Q: What chemical problem does this site on a carboxymuconolactone decarboxylase-like domain-containing protein pose for a binder?

A: It is a mostly helical surface where phenylalanine, methionine and alanine lie between charged side chains and a short loop. A binder has to cover the greasy part without stranding the polar groups around it. All structures and outcomes here are computed, not measured.

Q: The target is: MTYLNPPDASTLDEVKDELAFVAMAMGFEANSMKIMAHRPGILRGFLGLMAPVIGPDAVLDAGLRQMVAHIASAAAGCRYCQAHTAHGADHAGVSRDKIEALWTYADSPLFSDAERAALHLAQAAGSVPNQTEASHFEAVKAHFSEPEIVEIVAVISAFGFLNRWNDTFATSLEDSPLAFAEASLSSAGWTAGKHG

The starting nanobody, numbered sequentially rather than by an antibody scheme, is: QVQLQESGGGLVQAGGSLRLSCAASGSTSGIWFMGWYRQAPGKQRELVAHSSYNGITNYADSVKGRFTISRDNAKNTVYLQMNSLKPEDTAVYYCNAIRYTPRGRLEHYWGQGTQVTVSS

Modelled complex:
């Protein structure tokens, strides 16, 4: 049960275009954004950052971006964001087999060396305390351009914000990402926890 | 700034199929959504379907299960496959593109519309 109620209808109406944008982009109304809507300026600022990170002009492969976000979120312990990013990876065309194998990325033949390097960085960066080292950057520099590396870290950082946000509020999982996570992640030990 | 070119409309008998296409040209960066609205005589324009650039789709309840939207990002083109057409599907179908600007604003762009007529 989310620990804070969303704002009243008049406040939600002030940001209806922003909330509609999120709903169209995700395929459902995001509970995290409804809470943020208590402060329209914070919602708008967050979307202004998030849109270029995950939008159509981003240079990083969309499937990899979602897998990076997933591993960073799992390293941070955010079950809400794990569900959302697995769901997002599926929509970006990542195969079900790859999604189910994400936490064995280091040893699975389903992942390229480039993908392993990005996911290893994501795991280290999402860990508390942070575990990044120069060797993580040596690995990603072998496969990615500087703009792509910036986007990898930007995705990790934006989801770091969301990990802390959703875990603090115990944001309730929406039906669609919940159903997807139950079907695709439960065999690897995922549960909704307090986001259920 | 964004120009939308529609094709594929026409006359079809009930139960039949049509495929609409819409290509975007011009300043196409920042286009998050492409899709279709329709307007029947005497009615308000209504959403039919949208596709996000990353493949998330939304459908009006009245067309769900009968219509399929798809998107080819390389060609900046969206398609609407319309199956099991009914007379109530008769309308002008408008291609729509939605940009999210760096300043956090949604901008809508519209095609000129293509007539779909479903006879009984």
């Amino acid at each position: 049960m989310t620990y804070l109620n969303p704002p009243d209808a008049s406040t939600l109406d002030e940001v209806k275009d922003e909330l509609a944008f999120v709903a169209m982009a995700m395929g459902f109304e995001a509970n995290s954004m409804k809470i943020m809507a208590h402060r329209p300026g914070i919602l708008r600022g967050f979307l202004g950052l998030m849109a270029p990170v995950i939008g159509p002009d981003a240079v990083l492969d969309a499937g990899l971006r979602q897998m990076v976000a997933h591993i960073a979120s799992a390293a941070a312990g955010c079950r809400y964001c794990q569900a959302h990013t697995a769901h997002g990876a599926d929509h970006a065309g990542v195969s079900r087999d790859k999604i189910e194998a994400l936490w064995t990325y280091a040893d699975s033949p389903l992942f390229s060396d480039a993908e392993r390097a990005a996911l290893h960085l994501a795991q280290a960066a999402g860990s508390v305390p942070n575990q990044t080292e120069a060797s993580h950057f040596e690995a990603v520099k072998a496969h990615f351009s500087e703009p792509e590396i910036v986007e990898i870290v930007a995705v990790i950082s934006a989801f770091g914000f969301l990990n802390r946000w959703n875990d603090t509020f115990a944001t309730s999982l929406e039906d669609s990402p919940l159903a997807f996570a139950e079907a695709s992640l439960s065999s690897a030990g995922w549960t909704a926890g307090k986001h259920g | 700034q964004v120009q939308l070119q529609e094709s594929g409309g026409g006359l079809v008998q009930a139960g039949g199929s049509l495929r609409l296409s819409c290509a975007a040209s011009g300043s196409t960066s920042g286009i998050w959504f492409m899709g279709w609205y329709r307007q029947a005589p005497g009615k308000q324009r209504e959403l039919v379907a949208h596709s996000s650039y990353n493949g998330i789709t939304n459908y009006a309840d009245s067309v769900k299960g009968r219509f399929t939207i798809s998107r080819d990002n390389a060609k900046n083109t969206v398609y609407l496959q319309m199956n099991s057409l009914k007379p109530e599907d008769t309308a002008v179908y408008y291609c729509n593109a939605i940009r999210y600007t760096p300043r956090g604003r949604l901008e809508h762009y519209w095609g000129q519309g293509t007539q779909v007529t479903v006879s009984s």

Each trial edits the baseline, the best design so far. Up, down or flat: how do S52A and I56V in CDR2, with Y100L and H108Y in CDR3, affect binding?

A: Predicted binding goes up, and all four edits enter the baseline. L100 keeps the tyrosine's packing on target F21 and A51 but leaves L47, so an aliphatic side chain seems sufficient there. V56 gives up packing on target M26 and H91, A52 makes no steady contact, and Y108 grazes target D17. Binder Y53 also loses its hydrogen bond to target R65. These contacts do not explain the gain, and no edit can be credited alone.

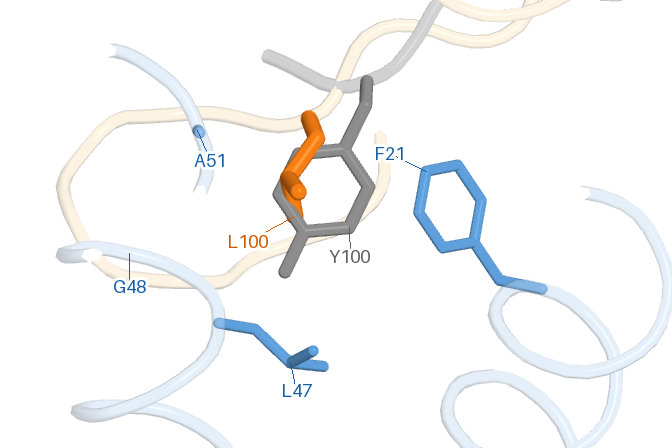
Y100L beside target F21, L47, G48 and A51, with the old side chain gray, the new one orange and target residues blue. These views use one predicted model apiece and draw its polar contacts as dashes; the text counts only contacts that most of the models share.

Q: Do S29F in CDR1 and R103M in CDR3 improve affinity?

A: No, predicted affinity is steady, and the baseline stays. F29 rests against target D57, which serine only brushed, but a ring offers a carboxylate little. Position 103 skims target R44 and G48 whether charged or neutral.

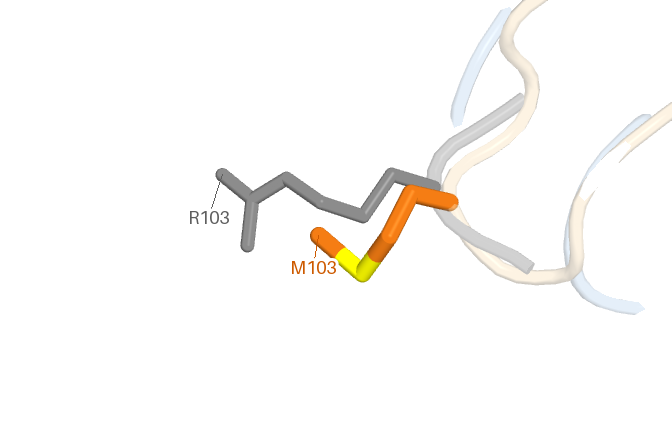
R103M, with no target residue near enough to draw.

Q: Suppose Y53F were present in CDR2. Would this be a poorer binder?

A: No, it is predicted to be about as good, and is not adopted. Removing the hydroxyl costs a hydrogen bond to the backbone of target I54, but the ring still lies on target G55 and P56, and binder N58 gains packing on target M24. The ring probably matters more than its hydroxyl.

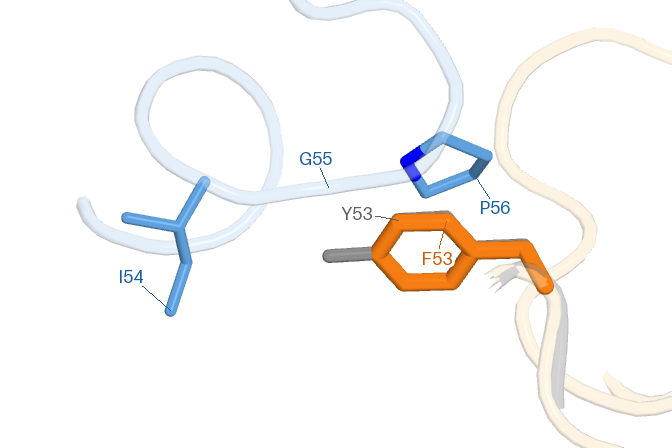
Y53F beside target I54, G55 and P56.

Q: Is a variant with V56D, L100R, P102H and R105L expected to keep, gain or lose binding?

A: It is likely to lose a great deal, so the baseline stands. The pose changes: R100 forms a salt bridge with target D57, where leucine packed on target F21 and A51. Binder D56, H102 and L105 hold no steady contact. Charge may be unwelcome on the nonpolar patch, though the four edits cannot be separated.

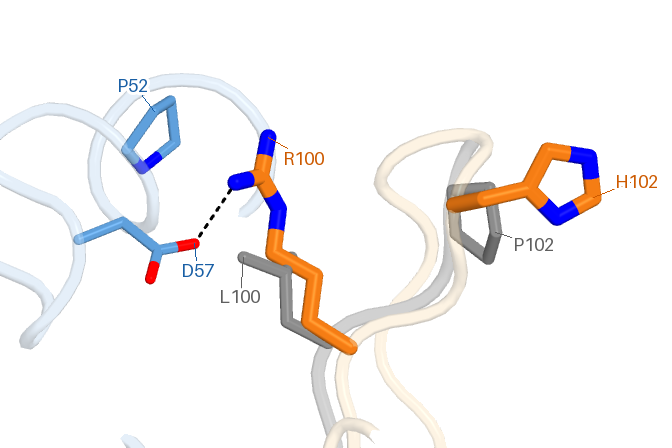
L100R and P102H with target P52 and D57, the old binder laid onto the new pose.

Q: With G30V in CDR1 and L106F in CDR3, does the binder hold on as well as before?

A: No, it is predicted to hold far less well, and both are dropped. In the baseline, G30 makes a backbone hydrogen bond to target D57, and L106 sits against target D17 and F21. The variant has no reliable placement, so there are no new contacts to explain the loss.

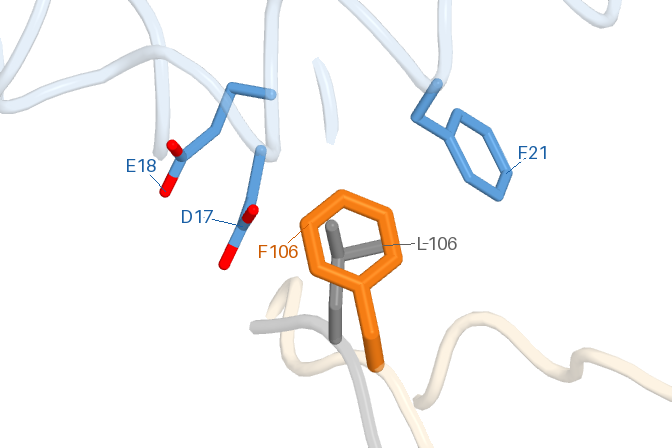
L106F beside target D17, E18 and F21.

Q: Compared with the baseline, do G30N, Y53W, L106F and Y108V improve binding?

A: No, predicted binding declines, and none is kept. N30 preserves the backbone bond to target D57, and W53 preserves the one to target I54 while spreading onto A25. However, binder W32 loses its own packing on A25, F106 retains target F21 but not D17, and V108 touches nothing steadily. The larger rings may displace useful contacts.

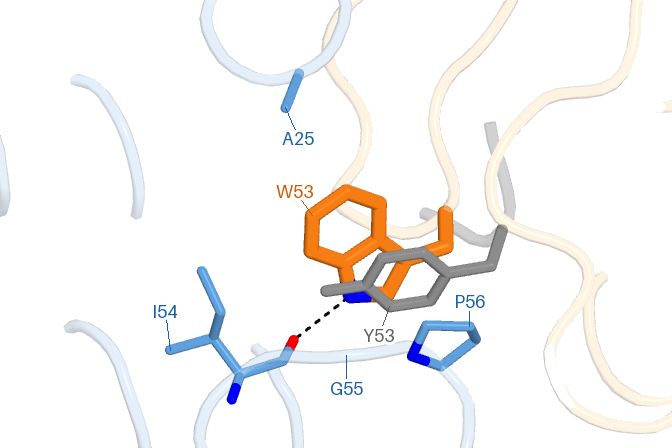
Y53W beside target A25, I54, G55 and P56.

Q: Up, down or flat for N54Y in CDR2 with I98M, T101D and G104E in CDR3?

A: Down, in the prediction, so the baseline is unchanged. Y54 gains packing and a hydrogen bond to the backbone at target A25, but M98 lies on target M24 where isoleucine lay on F21. D101 loses a faint touch on target G48, while E104 presses against it. Leaving F21 or placing acids by a glycine could be costly.

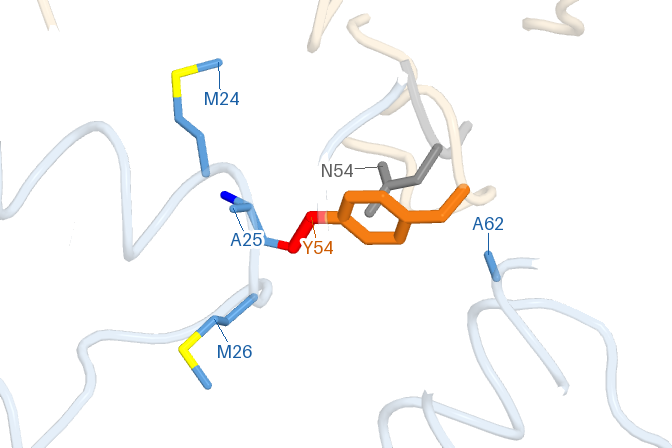
N54Y with target M24, A25, M26 and A62.

Q: Do I31W in CDR1 and N58L in CDR2 raise affinity?

A: No, predicted affinity drops, and both are discarded. W31 only grazes target P56, as isoleucine did, and L58 loses asparagine's light contact with target M24. The extra hydrophobic surface finds no partner, though such small contact changes hardly explain the drop.

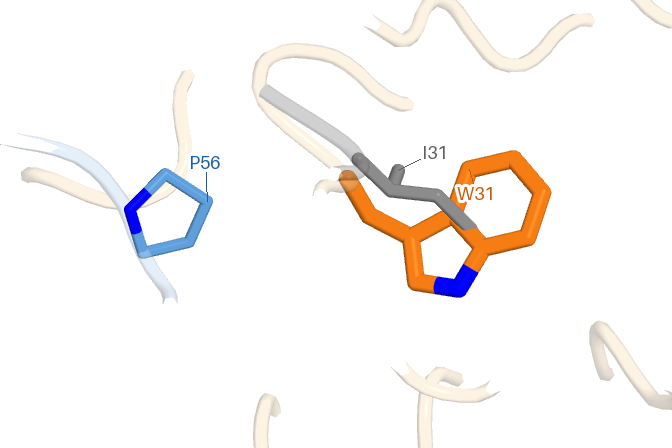
I31W beside target P56.

Q: Suppose CDR3 carried L106P. Would the binder be poorer?

A: No, it is predicted to be better, and P106 joins the baseline. Proline keeps leucine's packing on target D17 and F21 and adds E18. Nearby, binder R105 gains a salt bridge with target E18 and packs on R44, while binder I98 reaches target M24. Proline restricts the backbone, so it may hold the loop in a shape that suits its neighbours too.

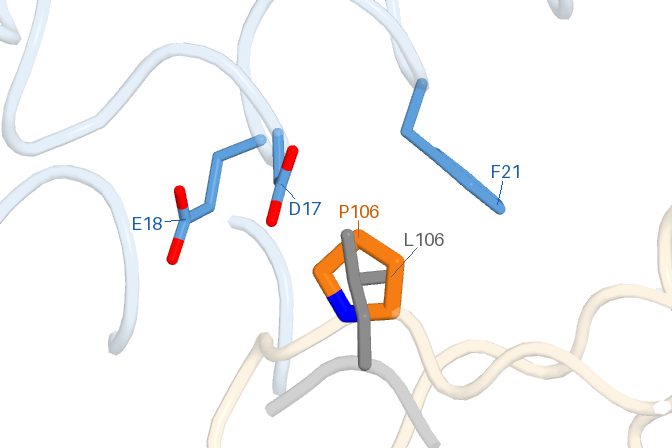
L106P beside target D17, E18 and F21.

Q: Should Y53L, N58D, I98V and L100W together keep, gain or lose binding?

A: They are likely to lose much of it, and are set aside. In the baseline, Y53 covers target G55 and P56, I98 meets target F21 and M24, and L100 meets target F21, L47 and A51; binder N58 has no steady partner. Reshaping three packing residues at once may be too much, but with no trustworthy pose the cause stays unclear.

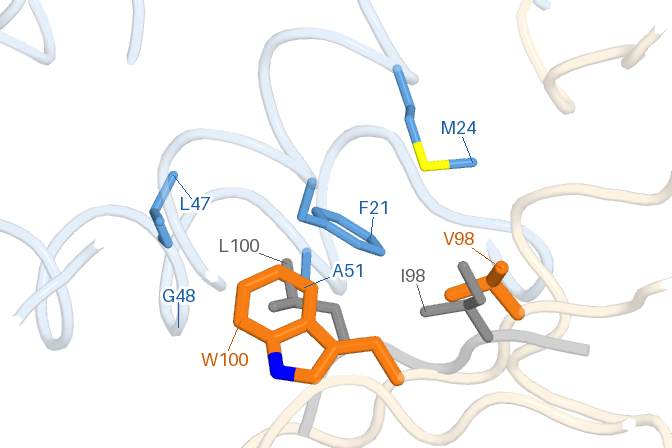
L100W and I98V with target F21, M24, L47, G48 and A51.

Q: Does a version with V56T and P106H hold the target as well?

A: No, its predicted hold is far weaker, and the baseline stays. V56 packed on target H91, and P106 on target D17, E18 and F21. Both replacements are more polar, and histidine lifts proline's backbone restraint. Either could matter, as the variant settles into no convincing position.

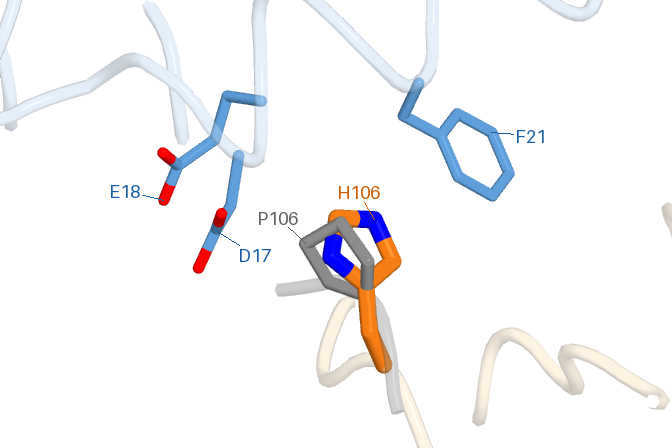
P106H beside target D17, E18 and F21.

Q: Is binding improved over the baseline by W32V in CDR1 with L100F in CDR3?

A: No, modelled binding declines sharply, and neither is kept. W32 spans target F21, A51, I54, G55 and P56, whereas valine reaches only F21 and P56. F100 also lets go of target A51, and binder I98 leaves target F21. Valine seems too small to bridge helix and loop, although L100F may share the blame.

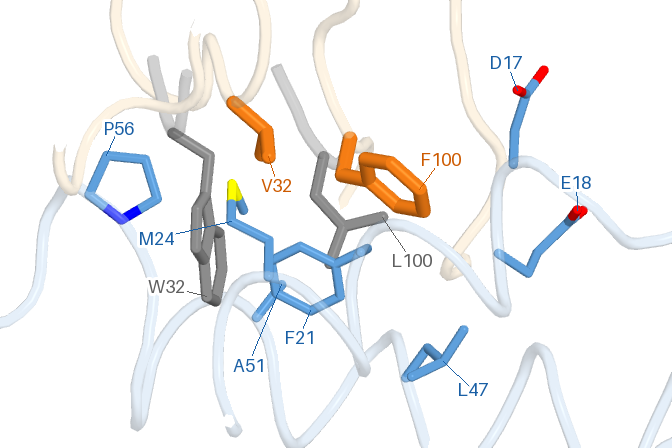
W32V and L100F with target D17, E18, F21, M24, L47, A51 and P56.

Q: Up, down or flat for Y53F, now that the baseline has P106?

A: Flat in the prediction, so tyrosine stays. Again the bond to the backbone of target I54 goes while the ring remains on target G55 and P56, supporting the idea that packing is this residue's main job.

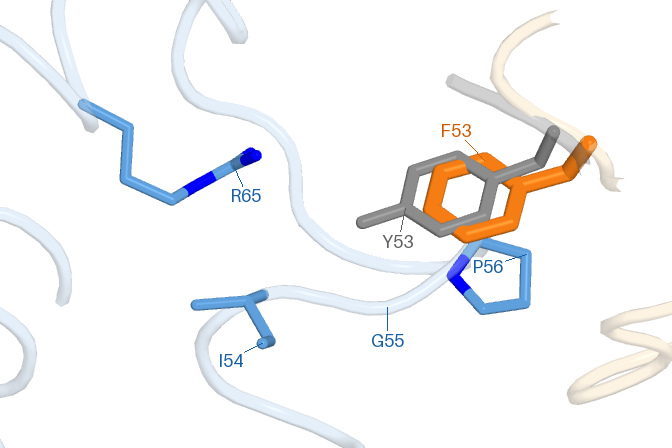
Y53F with target I54, G55, P56 and R65.

Q: Do I31R, V56L, L100R and T101D improve affinity?

A: No, predicted affinity falls steeply, and all are dropped. The binder takes a different pose, with R100 on target P56 instead of F21, L47 and A51. Binder R31, L56 and D101 lose their contacts with target P56, H91 and G48, respectively. Both R100 variants shift pose, suggesting that arginine suits this patch poorly, though each includes other edits.

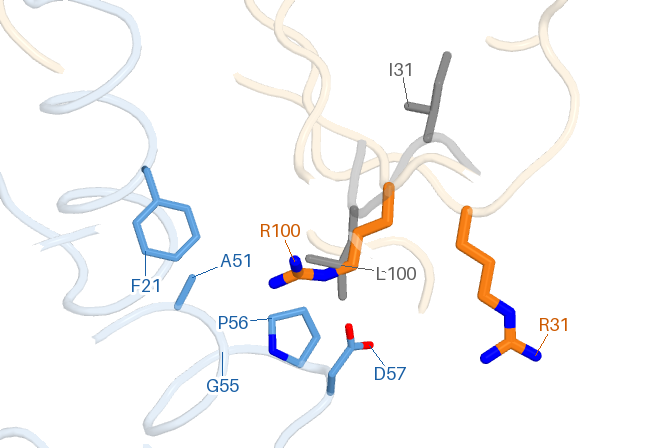
L100R and I31R with target F21, A51, G55, P56 and D57, the old binder laid onto the new pose.

Q: Suppose G30W, N58V, I98Y and G104L were present. Would the binder be poorer?

A: Yes, it is predicted to be poorer, and the baseline stands. W30 adds packing on target P52, P56 and D57, L104 settles on target R44, L47 and G48, and V58 stays out of contact. But Y98 loses target M24, binder L100 loses target L47 and A51, and binder W32 loses target I54. Bulk at the rim seems to come at the centre's expense.

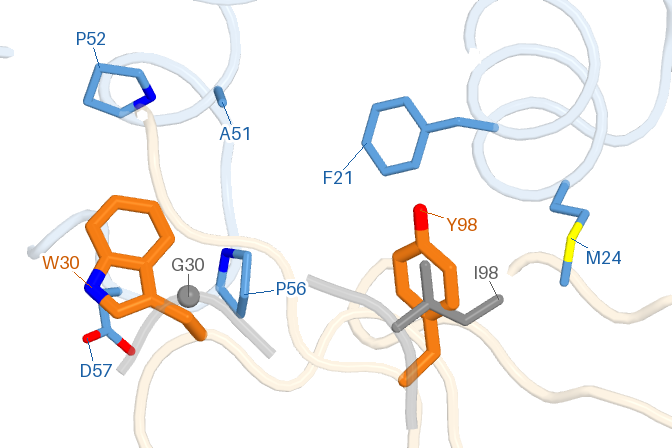
G30W and I98Y with target F21, M24, A51, P52, P56 and D57.

Q: Are F33I in CDR1 and N58G in CDR2 expected to keep, gain or lose binding?

A: They are likely to gain a great deal, and both enter the baseline. I33 keeps the ring's packing on target F21 and M24 but releases A25, and position 58 has no steady contact before or after. The additions are elsewhere: binder H50 hydrogen-bonds to the backbone of target M24, Y53 regains its bond to target R65, and V56 packs on target A25. Smaller side chains may let CDR2 sit closer, but neither edit is tested alone.

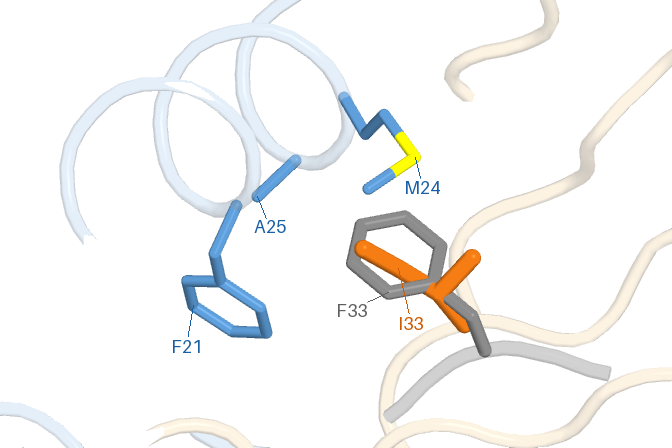
F33I beside target F21, M24 and A25.

Q: With G55N in the binder's CDR2, does it hold on as well as before?

A: Yes, just as well by prediction, and the edit is not adopted. Asparagine hydrogen-bonds to the backbone of target H91, which glycine only brushed. Such a bond may merely replace one to water.

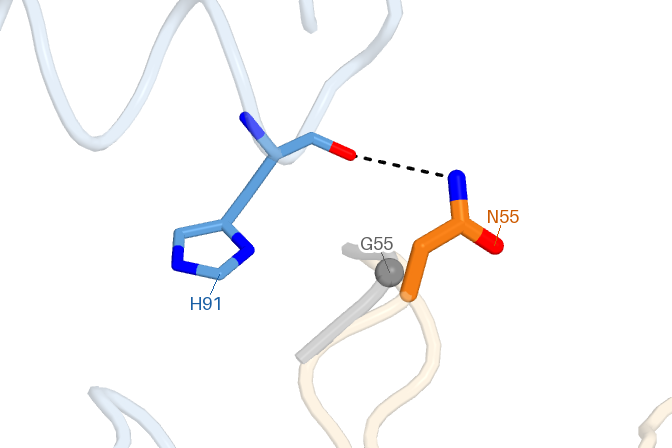
G55N beside target H91.

Q: Against the baseline, do A52G, V56A, L100D and G104S improve binding?

A: No, predicted binding declines greatly, and none is kept. D100 retains target F21 but loses L47 and A51, and A56 only skims target A25, M26 and H91, where valine packed. Binder G52 and S104 lose their light contacts, and binder H50 loses its bond to target M24. A carboxylate on the greasy patch and thinner CDR2 packing are both plausible causes.

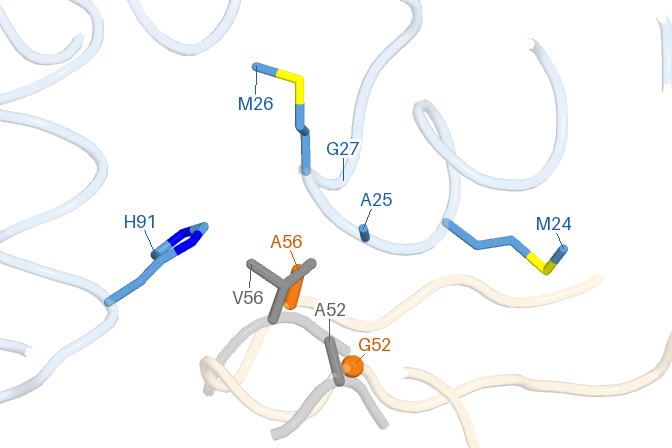
V56A and A52G with target M24, A25, M26, G27 and H91.

Q: Which design is best overall?

A: The baseline carrying F33I, S52A, I56V, N58G, Y100L, L106P and H108Y. It is predicted to bind far better than the start, with a confidently modelled interface.

Its sequence is: QVQLQESGGGLVQAGGSLRLSCAASGSTSGIWIMGWYRQAPGKQRELVAHSAYNGVTGYADSVKGRFTISRDNAKNTVYLQMNSLKPEDTAVYYCNAIRLTPRGRPEYYWGQGTQVTVSS

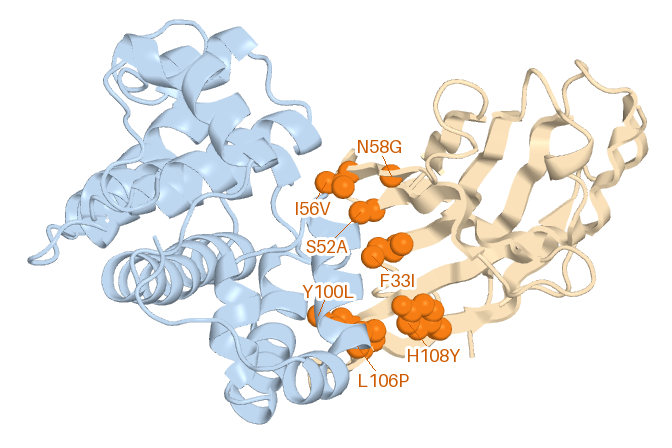
The final complex, target pale blue and binder pale orange, with side chains that differ from the start as orange spheres.

Q: What does this target want from a binder?

A: The predictions favor close nonpolar cover of target F21, M24, A25, L47 and A51. On the binder, that means a broad tryptophan at 32 reaching across to the target's loop, aliphatic side chains at 33, 98 and 100, and valine at 56 against target M26 and H91. Position 53 suits tyrosine or phenylalanine over target G55 and P56. Proline at 106, the only improvement isolated to one edit, comes with a salt bridge from binder R105 to target E18. Around this core, binder G30 hydrogen-bonds to target D57, and binder H50 and N54 to the backbone of target M24 and A25.

The predictions disfavor charge or larger rings at binder position 100, shrinking W32, replacing P106, and extra bulk at the rim, though all these warnings come from combined edits. An added contact or hydrogen bond at the edge does not in itself improve predicted binding, so preserving the central packing comes first.